Side-chain variants of a nanobody against a helix-turn-helix protein

The target is a helix-turn-helix domain-containing protein from Actinomycetes, possibly a single domain of it, with the sequence: MAPADTPGDRAASVSNATSASQFLTVAEVASLMRVSKMTVYRLVHNGELPAVRVGRSFRVHAKAVHDYLETSYFDAG

The starting nanobody (VHH), numbered sequentially rather than by an antibody scheme, is: QLQLVESGGGLVQAGGSMRLSCAASRNIENLPMMWHRQAPGKQRELVAKILLNFIYYADSVKGRFTISRDNTKNTVYLQMNSLKVEDTAVYYCAAASLAYRATYWGQGTQVTVSS

Co-folded model of the target and the binder:
């Protein structure tokens, strides 16, 4: 039980962490994509994987990872 | 800019096999690479896609076609087995780049499957 919170706060925190897994570290992205962290940094640097800078690190929205893996092309033609 | 050139198309009998190649003018390791096809009078359709270690196939070709990539040659392949007359189409190699928000297309290679 989360001692600083009620049971509802702990459940919300866990639920929020599950939903808010929408932001991932470089290490987590590398694991998801089955590549090295260096590959993830390269994708971020060359613009193929959008990322947000948080202090001195990068965070990648889970949606951006999904879009990178699922999007085939941009010419919706 | 990225240039893509397909080769390997031609005439083949139904039940036969053919391998298409797509040579890229620069490194394609981190780009989604695709084969599309367009039969006469039909819309272009995605046939196969390879991105990193992930591979996808259209249901109509699953089990018959295999996409692969050789990053040292900047080349993508489509091995087509058990070909059917309905596989007759112009086959296009494509690559997508989120950085440039663009899709790059080759000129296409004709595949004709005769009965």
């Amino acid at each position: 039980m989360a001692p600083a919170d009620t049971p509802g706060d702990r459940a919300a925190s866990v639920s929020n962490a599950t939903s808010a897994s929408q932001f991932l570290t470089v290490a987590e992205v590398a694991s998801l994509m089955r590549v090295s962290k260096m590959t993830v940094y390269r994708l971020v640097h060359n613009g193929e994987l959008p990322a947000v800078r948080v202090g001195r690190s990068f965070r990648v929205h889970a949606k951006a990872v999904h879009d990178y893996l699922e999007t085939s092309y941009f010419d919706a033609g | 800019q990225l240039q893509l050139v397909e080769s390997g198309g031609g005439l083949v009998q139904a039940g036969g096999s053919m391998r298409l190649s797509c040579a890229a003018s620069r490194n394609i390791e981190n780009l989604p690479m695709m084969w599309h096809r367009q039969a006469p009078g039909k819309q272009r359709e995605l046939v196969a896609k390879i991105l990193l270690n992930f591979i996808y196939y259209a249901d109509s070709v699953k089990g018959r076609f295999t996409i692969s990539r050789d990053n040292t040659k900047n080349t993508v392949y489509l091995q087509m087995n058990s070909l059917k007359v309905e596989d007759t189409a112009v086959y296009y190699c494509a690559a997508a780049s989120l950085a440039y928000r663009a899709t790059y297309w080759g000129q296409g290679t004709q595949v004709t499957v005769s009965s």

All structures and binding effects described here are computed, and confirming them would take experiments.

The first step, S97M in the binder's CDR3, likely disfavors complex formation relative to the starting design. S97 forms a hydrogen bond with E48, which lies in a target loop, whereas the methionine variant cannot be placed on the target with confidence. Methionine is longer and has no hydroxyl to offer the glutamate, and either difference could matter. The starting design remains the current lead.

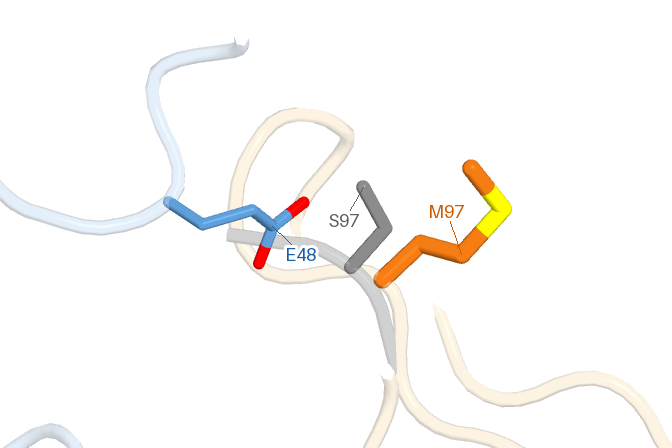
S97M beside target E48, with the old side chain in gray, the new one in orange and the target in blue. These views use one predicted model apiece and draw its polar contacts as dashes; the text goes by what most predictions agree on, which may be fewer bonds.

With the paired CDR3 edits R101K and T103L, interaction with the target is predicted to be favored. Binder residue 101 only grazes target F74, whether as arginine or lysine. T103 rests on target Y73 and hydrogen-bonds to the backbone of F74 and D75, while L103 has no stable contact, and binder L98 also loses its packing against F74. These losses do not explain the gain, and neither edit can be credited alone. Both pass into the current lead.

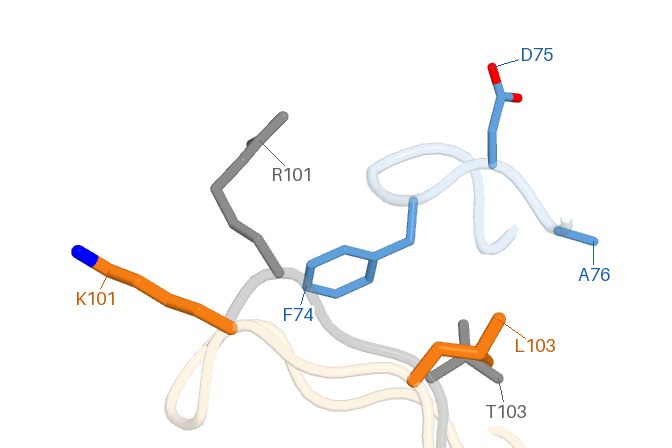
T103L and R101K near target F74, D75 and A76, with the old binder laid onto the new pose.

For L31T, in CDR1, the prediction is that binding falls sharply. Binder L31 lies against target E48, and with threonine there is no reliable model of the complex. The shorter, more polar side chain probably cannot cover the carbon portion of the glutamate as leucine does. L31 is retained.

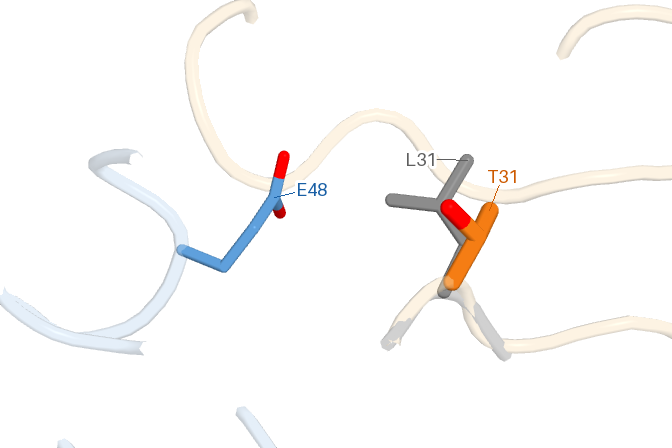
L31T and target E48, with the variant laid onto the earlier design's pose.

The variant combining L98W and A99V in CDR3 is expected to lose affinity for the target. Tryptophan preserves the leucine's backbone hydrogen bond to target E48 and its packing against E48, P50 and Y73. Valine still meets target G47, but trades the alanine's backbone hydrogen bond to E48 for simple packing. Elsewhere, binder N30 gains a hydrogen bond to target R42, and binder F54 parts from target T6. The missing bond to E48 is a plausible cause, although the two edits cannot be separated. Neither is kept.

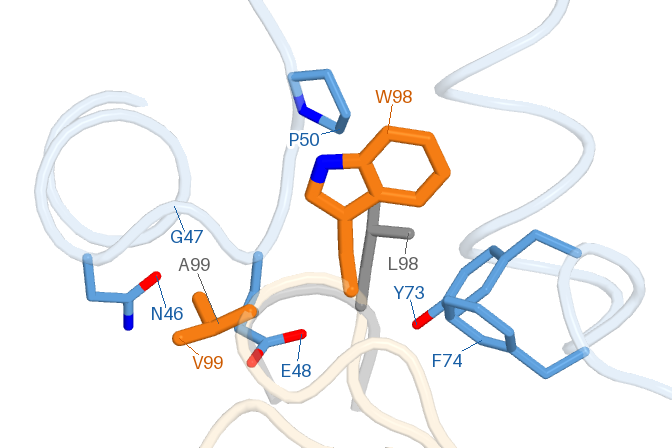
L98W and A99V among target G47, E48, P50 and Y73.

S97R likely disfavors complex formation, and by a wide margin. It removes the CDR3 serine that bonds to target E48, and no dependable binding arrangement emerges. Arginine could in principle pair with a glutamate, so this result, together with S97M, suggests that the site lacks room for a long side chain, even one of complementary charge. The current lead keeps its serine.

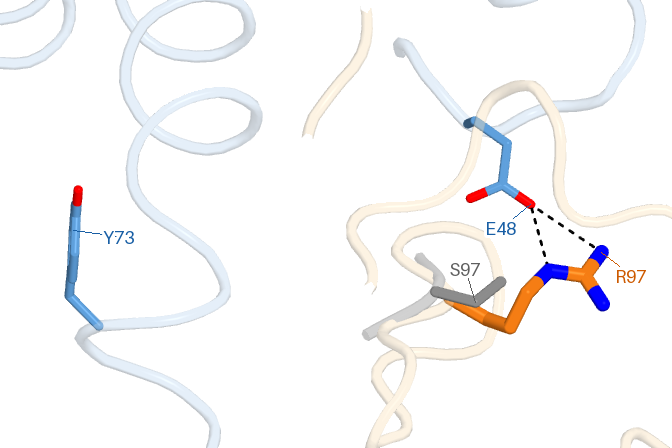
S97R with target E48 and Y73.

Under the CDR2 edit L51N, interaction with the target is predicted to be disfavored. Binder L51 sits against P7, Y68 and L69, all in target helices. Asparagine packs against Y68 and hydrogen-bonds to both its side chain and backbone, but gives up P7 and L69. Binder K49 also loses target P7, and binder F54 loses target T6 and P7. The new polar bonds apparently fail to repay the loss of nonpolar contact, and the edit is set aside.

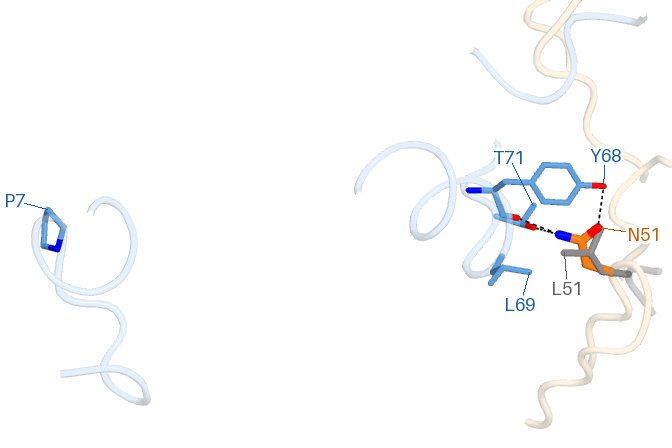
L51N among target P7, Y68, L69 and T71.

The computed call for A96Y with L98T, both in CDR3, is that binding is far down. In the current lead, A96 touches target Y73, while L98 packs against target E48, P50 and Y73 and bonds to E48 through its backbone. The variant has no trustworthy placement. Tyrosine may crowd a space suited to alanine, or threonine may cover too little of the leucine's surface, but this step cannot distinguish the two. Both edits are dropped.

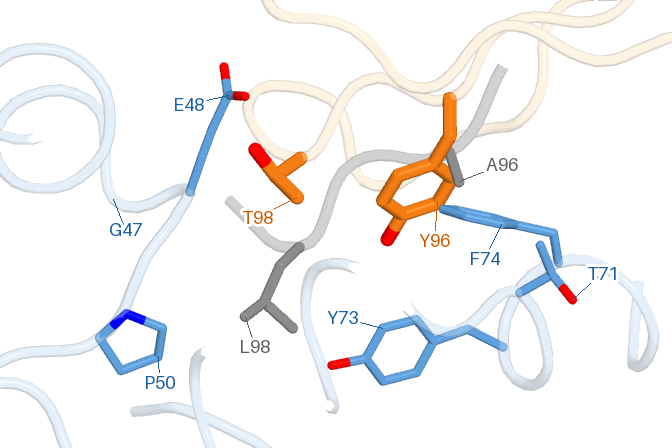
L98T and A96Y near target E48, P50, T71 and Y73.

The Y56S variant is predicted to lose affinity. This CDR2 tyrosine only brushes target P7, and serine makes no lasting contact. Binder F54 loses target T6, while binder L103 picks up target A76. Since the ring has so little direct contact, it may matter by supporting the nearby F54. The current lead keeps Y56.

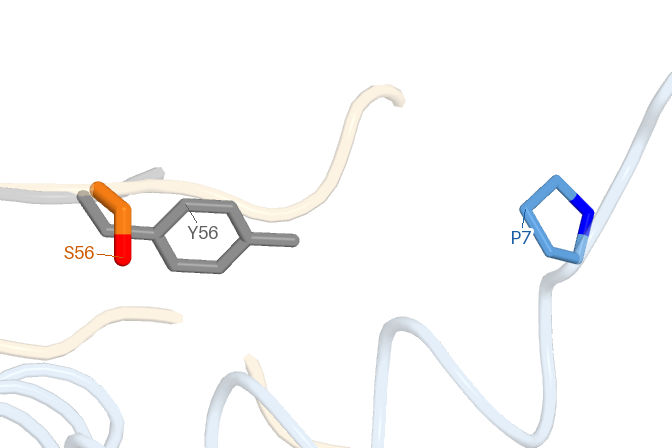
Y56S beside target P7.

L51W likely carries a large penalty for complex formation. Where the CDR2 leucine fits among target P7, Y68 and L69, tryptophan leaves the binder without a well-defined position. Both residues are hydrophobic, so the probable difficulty is the bulk of the indole ring in a confined space. The edit is not carried forward.

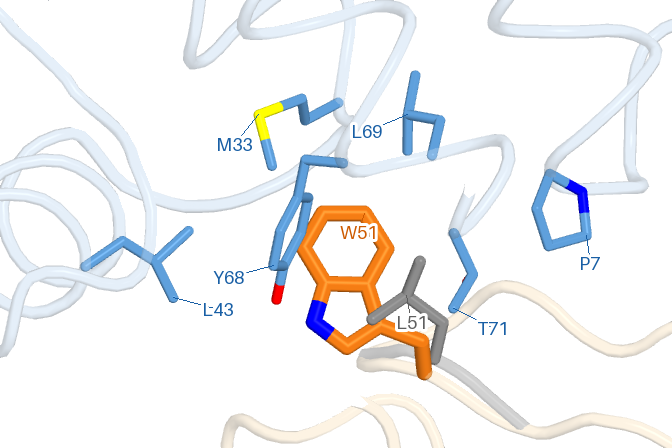
L51W near target P7, M33, Y68 and L69, with the variant laid onto the earlier design's pose.

With N30L in CDR1, interaction with the target is expected to be favored. Leucine keeps the asparagine's packing against target L43, as well as the hydrogen bond to target Y68, which comes from the binder's backbone. It also reaches target R42, and the neighboring binder residue E29 gains a salt bridge to that arginine. A nonpolar side chain plausibly suits the helical surface formed by L43 and the carbon stem of R42. N30L joins R101K and T103L in the current lead.

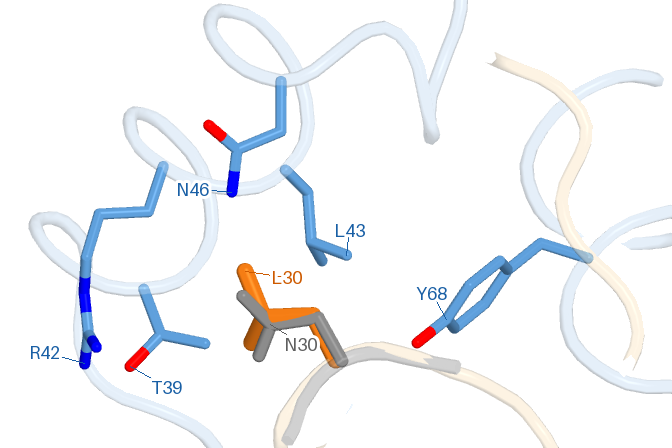
N30L with target R42, L43 and Y68.

For L30S in CDR1 together with L98K in CDR3, modelled binding is steeply down. Serine retains the backbone bond to target Y68 and adds a hydrogen bond to target N46, but no longer packs against R42 or L43. Lysine keeps the contacts of L98 with target E48, P50 and Y73, losing only F74. Uncovering the target helix at R42 and L43 is a reasonable explanation, though neither edit is tested alone. The current lead is unchanged.

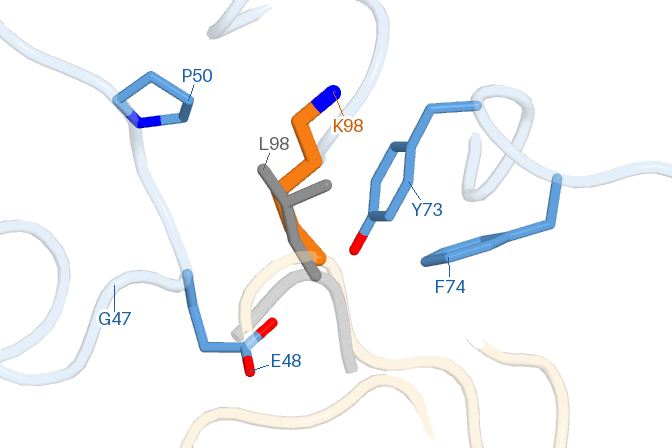
L98K among target E48, P50, Y73 and F74.

The L98R variant is expected to keep roughly the affinity of the current lead. Arginine maintains the backbone hydrogen bond to target E48 and the packing against E48, P50 and Y73, while the contact with target F74 disappears. Its long carbon stem seems able to stand in for leucine. Because lysine makes the same contacts, this indirectly points to L30S as the costlier edit of the preceding step. With no advantage from arginine, L98 stays.

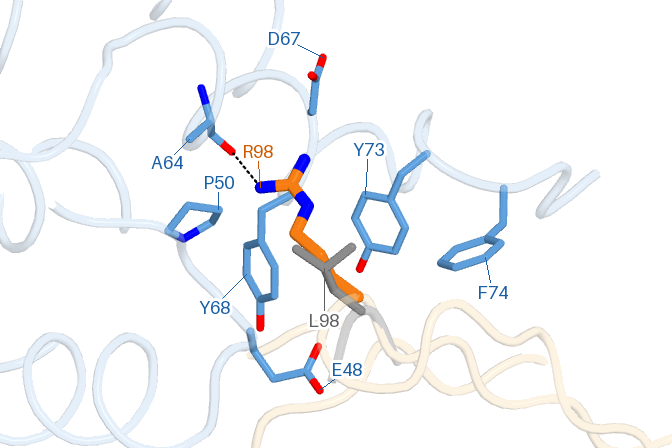
L98R near target E48, P50, Y73 and F74.

L51V likely favors complex formation. The smaller CDR2 side chain meets the same target residues as leucine, namely P7, Y68 and L69, and binder P32 now settles against Y68 as well. Valine may let the neighboring loops sit closer to the target while preserving nonpolar contact, a reading consistent with the poorer results for polar asparagine and bulky tryptophan. The edit enters the current lead.

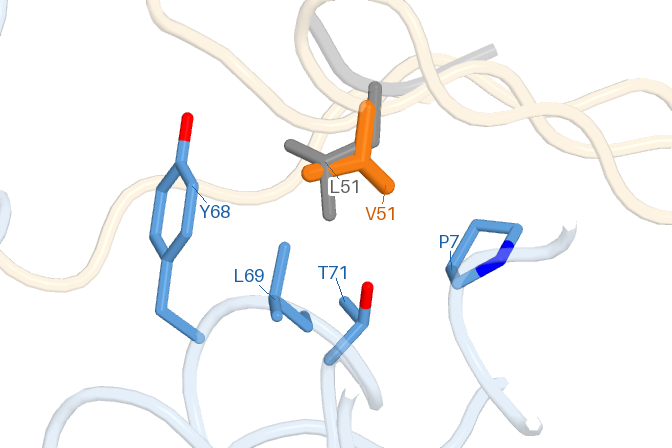
L51V among target P7, Y68, L69 and T71.

Under P32N, in CDR1, interaction with the target is predicted to be strongly disfavored. Proline lies against target Y68 and T71. Asparagine keeps T71 but replaces the packing against Y68 with a hydrogen bond to its backbone. Proline's compact ring may supply both a close nonpolar fit and a restraint on the loop's shape, neither of which the new bond would restore. P32 is retained.

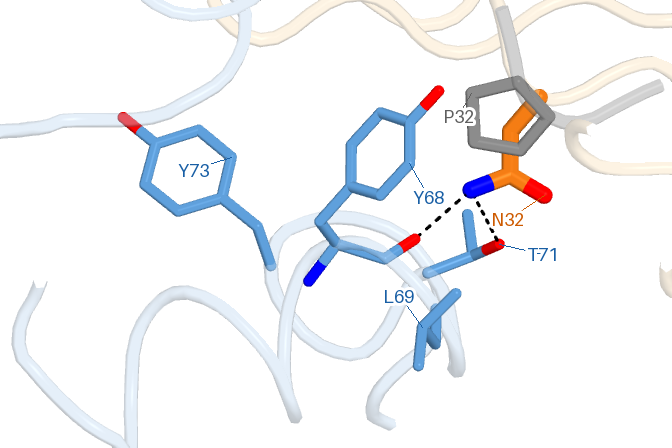
P32N with target Y68, L69, T71 and Y73.

The prediction for E29A, also in CDR1, is that binding is about flat. The binder's glutamate forms a salt bridge with target R42, and alanine has no persistent contact in its place. The bridge thus appears to contribute little, perhaps because pairing the charges barely offsets the cost of taking them out of water. This also suggests that N30L helps mainly through packing. The current lead keeps E29.

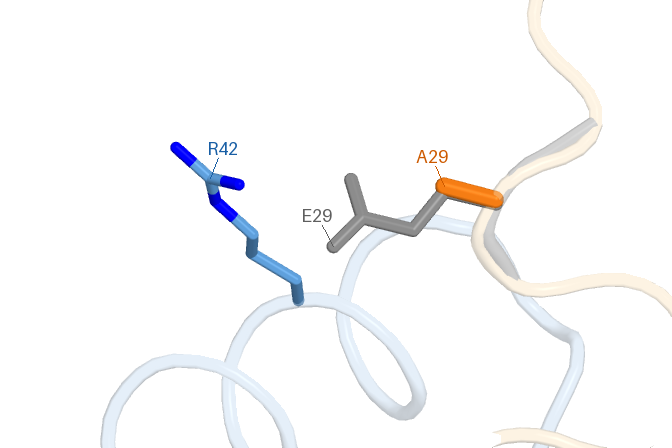
E29A beside target R42.

The variant carrying V51Y in CDR2 and A102I in CDR3 is expected to lose much of its affinity. V51 nestles among target P7, Y68 and L69, whereas A102 only skims target F74. Once both are enlarged, the geometry of the complex becomes uncertain. Crowding by tyrosine would agree with the result for tryptophan at the same position, but a contribution from isoleucine cannot be excluded. Neither edit is adopted.

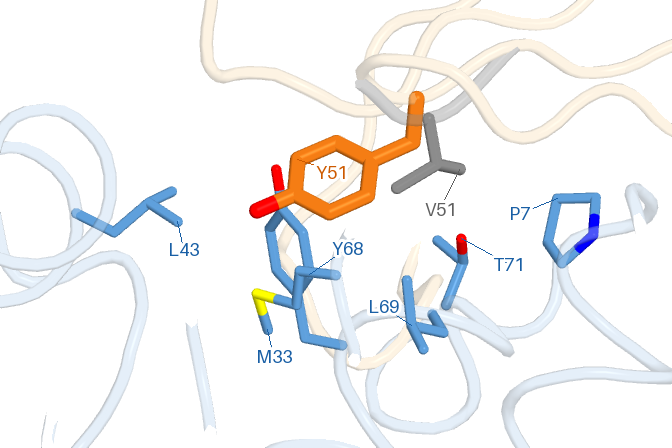
V51Y near target P7, M33, Y68 and L69, with the variant laid onto the earlier design's pose.

P32Y likely disfavors complex formation severely. It replaces the CDR1 proline that rests on target Y68 and T71, and yields no credible bound structure from which to read new contacts. Tyrosine may simply be too large, but the similar outcome for asparagine suggests that proline's particular shape or rigidity matters. Proline stays in the current lead.

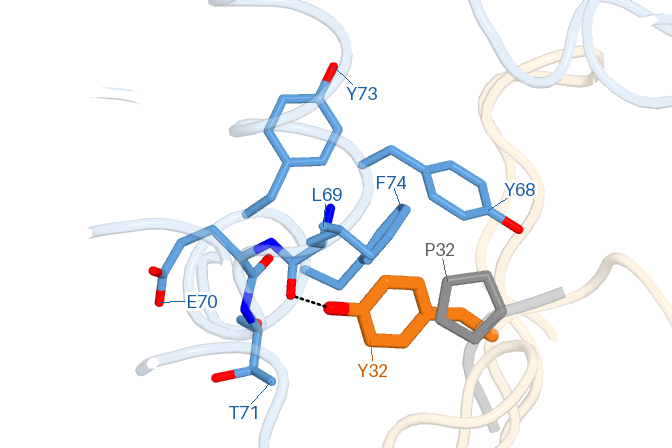
P32Y among target Y68, E70, T71 and Y73.

With I55Q in CDR2, interaction with the target is predicted to be essentially unaffected. Isoleucine makes only glancing contact with target D5, T6 and P7, and glutamine has no consistent partner. The position seems to lie at the rim of the interface, where a polar replacement costs little. The edit is not taken up.

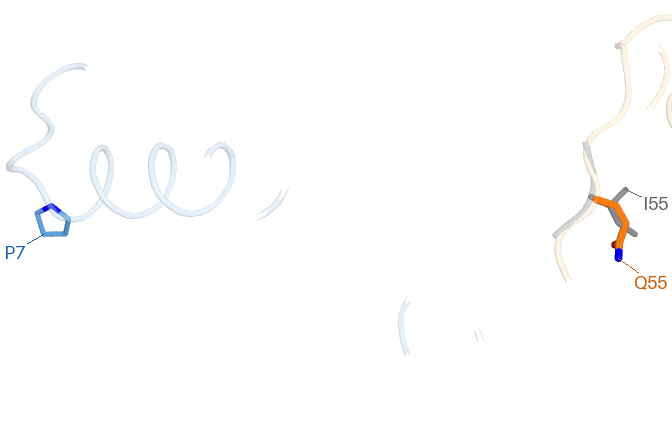
I55Q beside target P7.

The best design of the series carries N30L, L51V, R101K and T103L. It is predicted to bind far better than the starting design, and its interface is modelled with confidence. Its sequence is: QLQLVESGGGLVQAGGSMRLSCAASRNIELLPMMWHRQAPGKQRELVAKIVLNFIYYADSVKGRFTISRDNTKNTVYLQMNSLKVEDTAVYYCAAASLAYKALYWGQGTQVTVSS

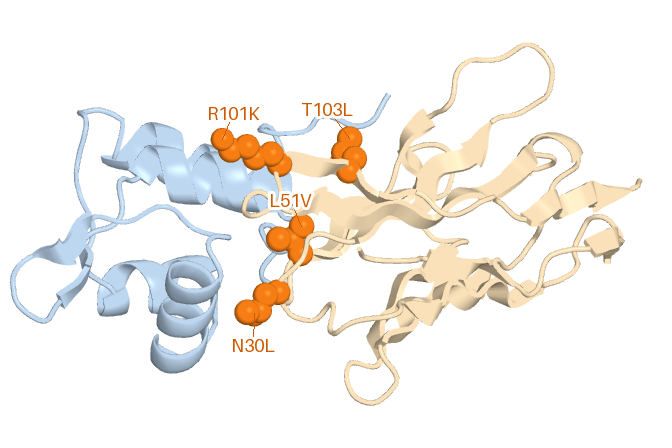
The whole final complex, with the target in pale blue, the binder in pale orange and the side chains that differ from the start as orange spheres.

Taken together, the predictions favor closely fitted nonpolar side chains against the target's helices. In the binder, these are leucine at 30 against target R42 and L43, proline at 32 against Y68 and T71, and valine at 51 among P7, Y68 and L69. At the target loop bearing E48, they favor leucine at binder position 31 and a small hydrogen-bonding serine at 97. Position 98 bonds to E48 through its backbone and accepts leucine or arginine against P50 and Y73. Tyrosine is preferred to serine at 56, and K101 with L103 is favored as a pair, with L103 reaching target F74 and A76 in the final model.

Several unedited CDR2 residues also carry the modelled interface, although their preferences are untested. Binder K49 hydrogen-bonds to target T71 and the backbone of E70, and binder N53 to the backbone of target R34. The binder's L52 covers target M33, V35 and Y68, while its F54 spans a broad target patch that includes P7, R10, M33 and L69.

Binder positions 29 and 55 tolerate the replacements tried. The predictions argue against long side chains at 97, large aromatic rings or asparagine at 51, threonine at 31 and replacement of P32. On the weaker evidence of paired edits, they also discourage serine at 30 and enlargement of the alanines at 96 and 99. At positions 30, 32 and 51 alike, variants that trade nonpolar packing for new hydrogen bonds are predicted to bind this target less well.